# Designing an antibody Fv against a Serratia fimbrial protein

The target is a fimbrial protein from Serratia: MTLPTVSDSQLSVMSWTAGRTAFQLSLQNCQGALKSAAAFFEAGPSVDSAGRLRNLSGTAKNVVLQLREGSGSYSPIVAGSPSQIANATYYTIPSTGIATLPYVVEYYAMGAATAGTVVSNVVYTLQYK

The starting Fv, with residues numbered sequentially along each chain: VH: DVQLQESGPSLVKPSQTLSLTCSVTGDSITSGDWSWIRKFPGNRLEYMGYVDLLGSPYYNPSLKSRISITRDTSKNQYYLDLNSVTTEDTATYYCANYGLSYWGQGTLVTVSA VL: DIVLTQSPATLSVTPGNSVSLSCRASQSVLKFVHWYQQKSHESPRLLIKYTDILESGIPSRFSGSGSGTDFTLSINSVETEDFGMYFCQQYVTENRTFGGGTKLEIK

Here is the predicted structure of the unmutated complex.
């Protein structure tokens, strides 16, 4: 997915955010006993100690990506943290076994961000209720 | 449980700054993100922007040079300042949470000489 | 900006009948559409989240559907309390835009 271009002045101060963009995860072939699902965003090489996504192959400095819930609270998501088990919003899986899960991603300043590209990834698994 | 209430002047002269306060009860403003929306005569709604749980603002590009959204966590309030108003800024102004599930009652602000 | 076009502008209905309100986006918004009701002298009220998720406390006669650019709010067996303005809103980007509204009125 592609986030909007933002000015580095919008990210000139640590903890500032910009470019908030919604995305959805498409689920298929969900087994019949399961009622609802949420993503669990995993730790990994792309994820920093605060659960944000590092700029892996982009050129911009002092900028990472922050994940959020895509409905309800819209709260920040800490990738890799087990807090996601209790804090996630779970979405109904219809009898067809096909569902979409809404989330948000945004730029997050780690300091005065520099101009350049931001490219990252994250692994997710599904959690069910 | 969350309640929002707008306050401020109902009449503002052209070229002045429109300043509104939203008072939030039932939750801390540091627990979420908070929005300003306005409704023009003729039922057109415009999302003006938000301030996030850490104080970082977003502004609608159409207003970016004139708008400021700030907060005071000790008073549990957040604010709208809209500079250099014209009669086209006459609207009912609402505060709301980011998800737009809780809205204030709205306050009509008329911009007139 | 993503433009949302609501149609019809006004819809007259006899209570008890069902209606559908249309919202069309100028580009794909996936499923990131909310629906709001606003009655005279009241603040907007969130009805439907994320295309088809009913907000808590909203009667089950309201439902939503769609994806991409075409979205529908349906009201099954309209009640007199349902008359008022209805707005769609996209939130795929932070420049969250509203449709122009549909007025639902008694026939």
């Amino acid at each position: 997915m592609t986030l909007p271009t933002v000015s580095d002045s919008q990210l000139s101060v640590m903890s500032w955010t910009a470019g908030r963009t919604a995305f959805q995860l498409s689920l298929q072939n969900c087994q019949g006993a399961l009622k609802s699902a949420a993503a669990f965003f995993e730790a990994g090489p792309s994820v920093d100690s605060a659960g944000r996504l590092r700029n892996l192959s982009g050129t911009a400095k002092n900028v990472v990506l922050q994940l959020r819930e895509g409905s309800g609270s819209y709260s920040p998501i800490v990738a890799g943290s087990p807090s996601q088990i209790a804090n996630a919003t779970y979405y109904t899986i219809p009898s067809t076994g096909i569902a979409t899960l809404p989330y948000v991603v945004e730029y997050y300043a780690m300091g005065a961000a520099t101009a350049g590209t931001v490219v990252s990834n994250v692994v997710y698994t599904l959690q069910y209720k | 449980d969350v309640q929002l209430q707008e306050s401020g002047p109902s009449l503002v002269k052209p070229s002045q700054t429109l300043s509104l306060t939203c008072s939030v009860t039932g939750d801390s403003i540091t627990s979420g993100d908070w929005s300003w929306i306005r409704k023009f005569p003729g039922n057109r709604l415009e999302y003006m922007g938000y301030v996030d749980l850490l104080g970082s603002p977003y502004y609608n590009p159409s207003l970016k040079s004139r708008i400021s959204i700030t907060r005071d966590t000790s008073k549990n309030q957040y604010y709208l300042d809209l500079n250099s108003v014209t009669t086209e800024d006459t609207a009912t102004y609402y505060c709301a949470n980011y998800g737009l599930s809780y809205w204030g009652q709205g306050t009509l602000v008329t911009v007139s000489a | 900006d993503i433009v949302l076009t609501q149609s019809p502008a006004t819809l007259s209905v006899t209570p008890g009948n069902s209606v559908s309100l249309s919202c069309r986006a100028s580009q794909s918004v996936l499923k990131f559409v909310h629906w709001y009701q606003q009655k005279s002298h009241e603040s907007p009220r969130l009805l439907i989240k994320y295309t088809d998720i009913l907000e808590s406390g909203i009667p089950s006669r309201f439902s939503g559907s769609g994806s991409g650019t075409d979205f529908t709010l349906s009201i099954n067996s309209v009640e007199t309390e349902d008359f008022g303005m209805y707005f769609c809103q996209q939130y795929v980007t932070e420049n969250r835009t509203f449709g122009g509204g549909t007025k639902l009125e008694i026939k």

All structures and binding outcomes described here are computed predictions, not measurements.

## Contacts around target R20 and A22

Trial 1 makes the light-chain replacements I53T/V92I. In the starting design, I53 rests against target Y91, and V92 forms a backbone-to-backbone hydrogen bond with target A22. Predicted binding is greatly reduced, and the complex cannot be modelled reliably. Threonine may offer too little nonpolar surface, or isoleucine may crowd the backbone pairing, but the two effects cannot be separated.

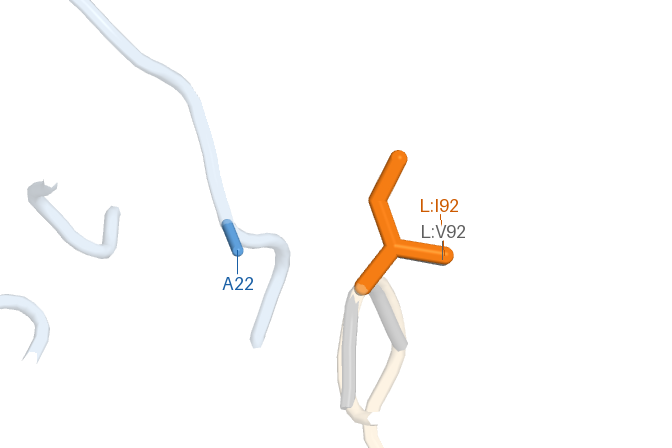
Light-chain V92I beside target A22, with the old side chain gray, the new one orange and target residues blue. Each close-up shows one of several predicted models, with close polar atoms joined by dashes; the text follows the consensus of the predictions, so the two can differ.

Trial 2 combines heavy-chain D52G with light-chain F32P. D52 hydrogen-bonds to target T17, while F32 lies against target A22, F23, Q24 and P102. The pair is expected to reduce affinity sharply, and no dependable binding mode emerges. Glycine removes a polar side chain and proline removes a broad aromatic face, so either could be responsible.

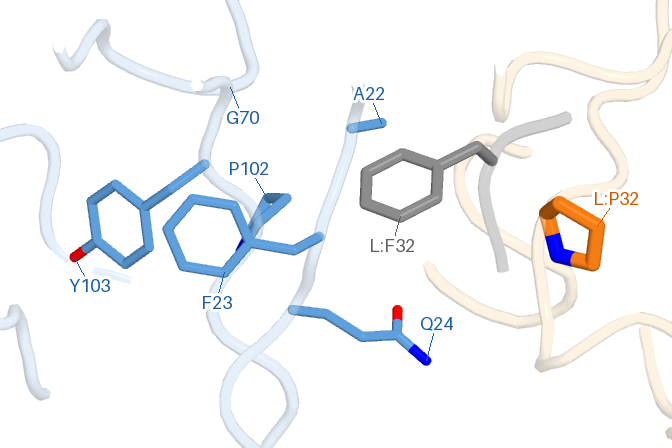
Light-chain F32P with target A22, F23, Q24, G70, P102 and Y103.

Trial 3 pairs heavy-chain Y50F with light-chain E94W. Y50 touches and hydrogen-bonds to target R20, and E94 hydrogen-bonds to the backbone of target G19 and R20. Predicted binding is much reduced, with the placement of the Fv left uncertain. Losing a hydroxyl and exchanging an acid for a bulky ring plausibly leaves the arginine in less suitable surroundings.

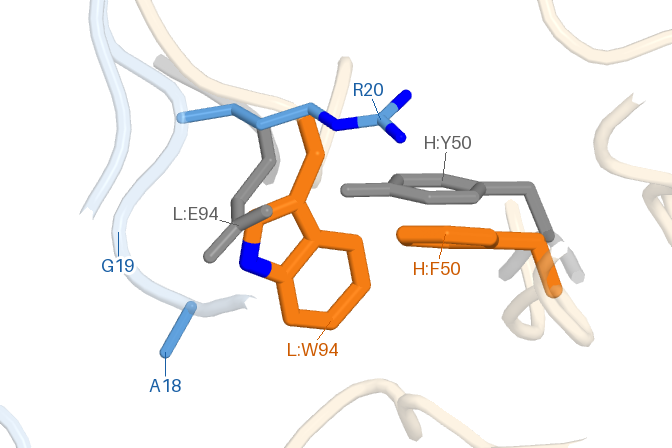
Light-chain E94W and heavy-chain Y50F near target A18, G19 and R20.

Trial 4 tests heavy-chain S56I with light-chain E94L. S56 sits against target W16 and hydrogen-bonds to the backbone of target T17, while E94 engages the G19–R20 loop. These replacements are expected to reduce affinity. I56 still touches W16 and L94 still touches R20, but the hydrogen bonds at both positions disappear. Heavy-chain D33 also loses its salt bridge to target R68, although light-chain K31 gains contact with target T100. Nonpolar contact apparently fails to make up for the lost polar interactions.

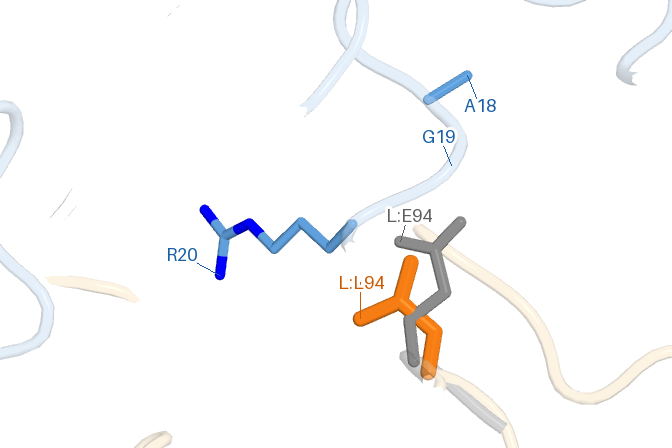
Light-chain E94L beside target A18, G19 and R20.

Trial 5 makes light-chain F32E alone, replacing the ring that spans target A22, F23, Q24 and P102. Predicted binding is severely reduced, and no credible complex is obtained. This largely nonpolar patch probably needs a hydrophobic partner, since burying a carboxylate costs it favorable interactions with water. The starting design remains the parent.

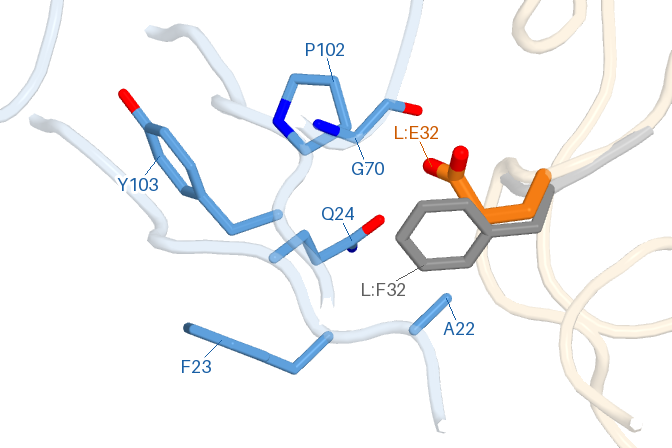
Light-chain F32E laid onto the parent's pose, with target A22, F23, Q24, G70, P102 and Y103.

## Heavy-chain CDR-H2 and target S15–T17

Trial 6 introduces heavy-chain D52N at the residue that hydrogen-bonds to target T17. Predicted binding is improved, and this variant becomes the parent. N52 keeps the same hydrogen bond, so the contacts do not explain the gain. One possibility is that a neutral amide is easier to bury here than a charged group of similar shape.

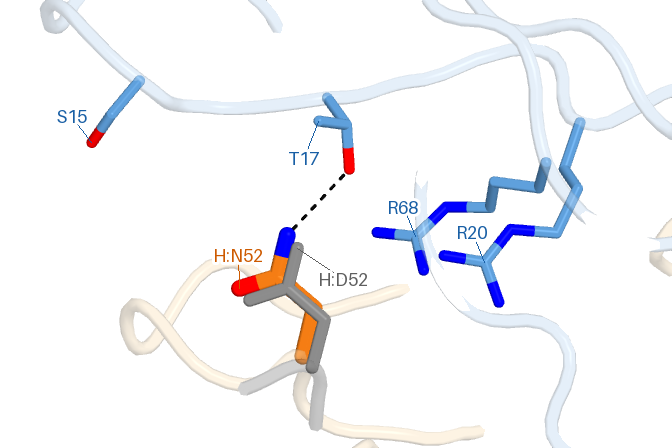
Heavy-chain D52N with target S15, T17, R20 and R68.

Trial 7 makes heavy-chain L54D, where leucine touches target S15. Predicted binding is essentially unchanged, and the replacement is not kept. Aspartate also touches S15, suggesting that this contact does not depend on a hydrophobic side chain.

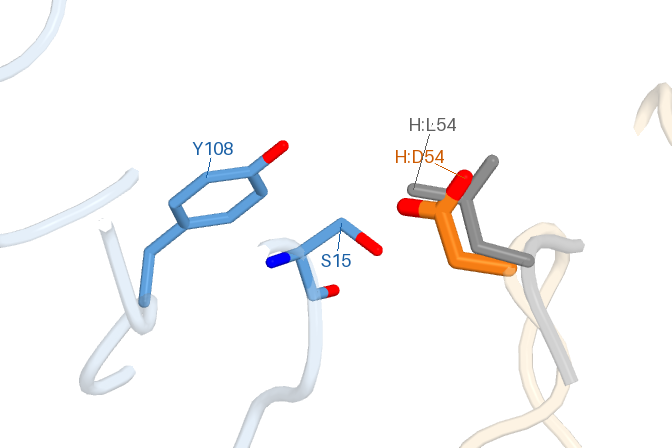
Heavy-chain L54D near target S15 and Y108.

Trial 8 makes heavy-chain L53Y/L54N. In the parent, L53 only grazes target R68, and L54 rests on target S15. The pair is expected to enhance affinity, and both replacements are carried forward with N52. Y53 hydrogen-bonds to target Q66 and lies against target P76. N54 keeps the S15 contact and adds a hydrogen bond to its backbone, while heavy-chain P57 now meets target W16. Tyrosine's greater reach and the added polar contacts probably help the loop fit, though neither replacement can be credited alone.

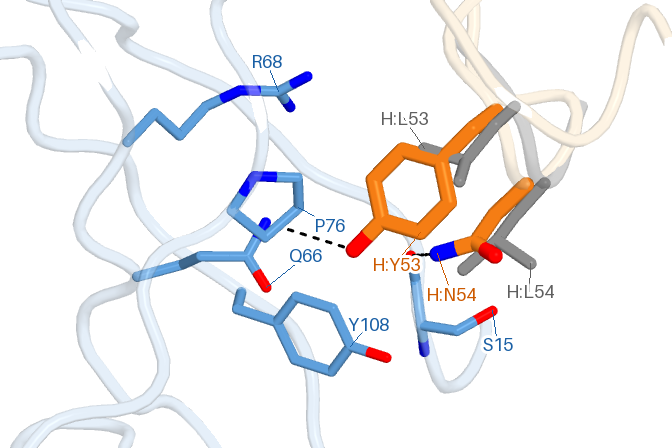
Heavy-chain L53Y/L54N with target S15, Q66, R68, P76 and Y108.

## The light chain around target Q24

Trial 9 tests light-chain K49R/Y50H. The framework residue K49 brushes target S71. Y50, in CDR-L2, hydrogen-bonds to target Q24 and T100 and packs against T100 and P102. Predicted binding is strongly reduced. R49 gains hydrogen bonds to S71 and touches target G72, while H50 contacts S71 and P102 but loses Q24 and T100. The shorter histidine likely cannot reach the partners of the tyrosine hydroxyl, although arginine may share the blame. New contacts do not necessarily repay lost ones.

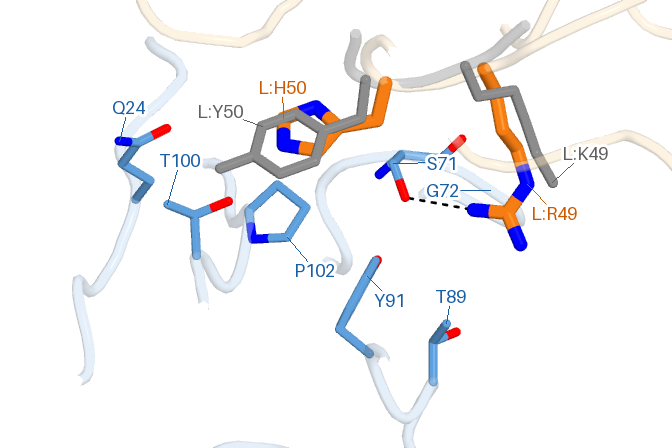
Light-chain K49R/Y50H with target Q24, S71, G72, T89, Y91, T100 and P102.

Trial 10 makes light-chain L30P, at a CDR-L1 leucine that leans on target Q24. Predicted binding stays about the same, and the parent is retained. Proline makes only marginal contact with Q24, which suggests that the leucine's packing contributes little.

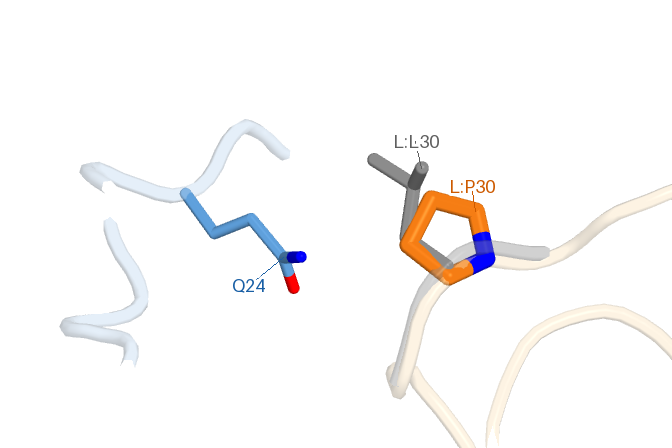
Light-chain L30P beside target Q24.

## CDR-H2 and the surroundings of target R20

Trial 11 makes heavy-chain S56M, replacing the serine that touches target W16 and hydrogen-bonds to the T17 backbone. This replacement is expected to reduce affinity. Methionine still meets W16, but the hydrogen bond is gone and heavy-chain P57 loses its own W16 contact. Together with trial 4, this suggests that a small polar residue suits the position better than a larger hydrophobic one.

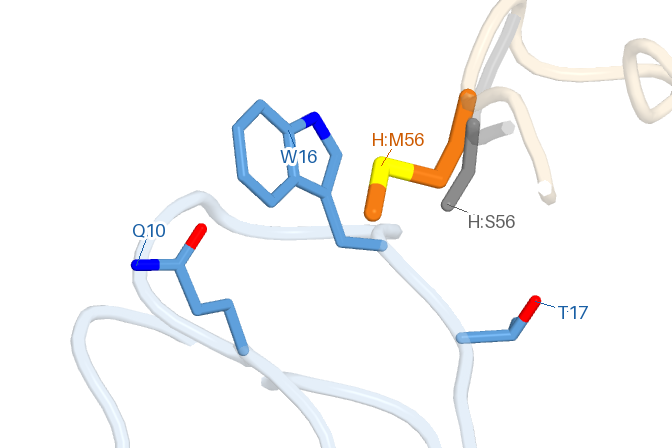
Heavy-chain S56M with target Q10, W16 and T17.

Trial 12 combines heavy-chain N54G with light-chain E94D. N54 touches target S15 and hydrogen-bonds to its backbone, while E94 does likewise with target G19 and R20. Predicted binding is roughly unchanged, and neither replacement is adopted. The backbone of G54 hydrogen-bonds to target W16, and the shorter D94 scarcely reaches R20. Heavy-chain N52 gains a hydrogen bond to the S15 backbone, and light-chain K49 settles against target S71. Meanwhile, heavy-chain D33, Y50 and Y53 lose their respective contacts with target R68, R20 and P76. Gains may offset losses, and keeping an acid near R20 may matter more than the exact hydrogen bonds of E94.

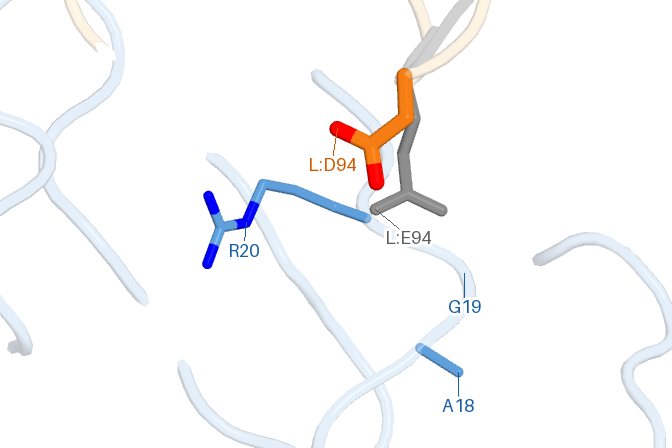
Light-chain E94D near target A18, G19 and R20.

Trial 13 makes heavy-chain N52D/N54D, at the amides that hydrogen-bond to target T17 and the S15 backbone. Predicted binding is reduced, so both asparagines stay. D52 keeps the T17 bond, while D54 touches S15 without hydrogen-bonding to it. Trials 6 and 7 point toward the charge at position 52 as a likely cost, though the lost bond or repulsion between the neighboring acids could contribute.

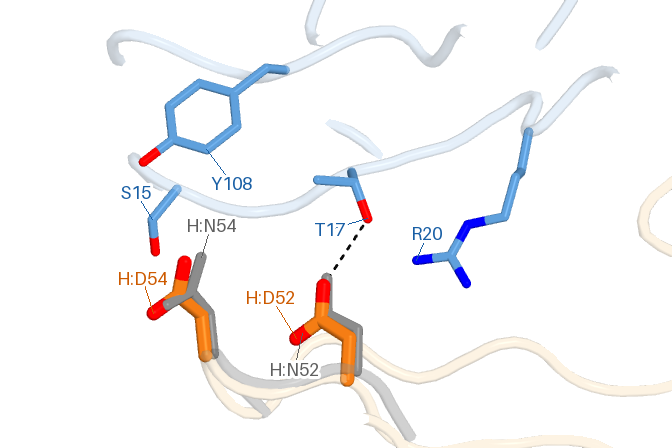
Heavy-chain N52D/N54D with target S15, T17, R20 and Y108.

Trial 14 makes heavy-chain D33H in CDR-H1, where aspartate forms salt bridges with target R20 and R68. The replacement is expected to reduce affinity drastically, and the Fv has no well-defined position on the target. Histidine is bulkier and carries no negative charge, so it probably cannot accommodate the arginines.

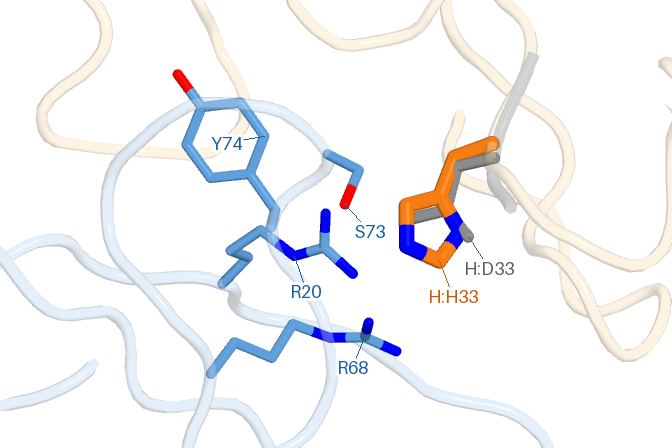
Heavy-chain D33H with target R20, R68, S73 and Y74.

## The resulting interface

The best design overall comes from trial 8 and carries heavy-chain D52N/L53Y/L54N. Its interface is modelled with confidence, and its predicted binding is greatly improved over the start.

The final sequences are: VH: DVQLQESGPSLVKPSQTLSLTCSVTGDSITSGDWSWIRKFPGNRLEYMGYVNYNGSPYYNPSLKSRISITRDTSKNQYYLDLNSVTTEDTATYYCANYGLSYWGQGTLVTVSA VL: DIVLTQSPATLSVTPGNSVSLSCRASQSVLKFVHWYQQKSHESPRLLIKYTDILESGIPSRFSGSGSGTDFTLSINSVETEDFGMYFCQQYVTENRTFGGGTKLEIK

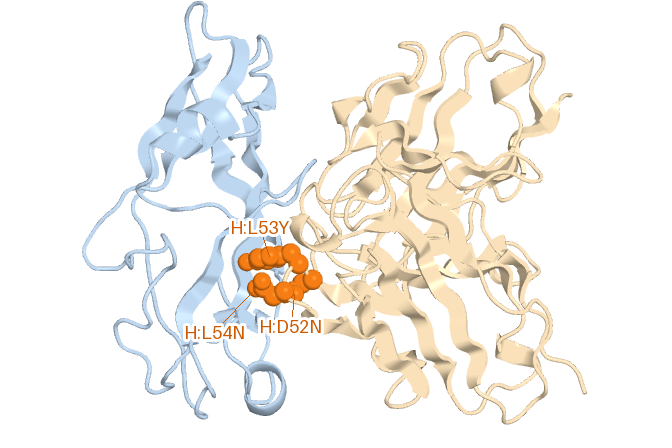
The whole final complex, with the target pale blue, the Fv pale orange and the side chains that differ from the start as orange spheres.

The predictions favor an acid at heavy-chain 33, facing target R20 and R68, and a hydrophobic ring at light-chain 32, covering target A22–Q24 and P102. With weaker evidence from paired replacements, they also favor tyrosine at light-chain 50 for target Q24 and T100, and an acid at light-chain 94 near R20. Heavy-chain Y98 and light-chain H34 and Y91 all contact target Y74, but their importance is untested.

In CDR-H2, the predictions favor a neutral amide at 52 and a small hydroxyl-bearing residue at 56, both meeting target T17. Tyrosine at 53, reaching target Q66 and P76, does well alongside asparagine at 54. Heavy-chain 54 and light-chain 30 appear the most tolerant positions. The changes to avoid are removing the charge at heavy-chain 33, putting an acid at heavy-chain 52 or light-chain 32, and placing large hydrophobic side chains at heavy-chain 56 or, less certainly, light-chain 94.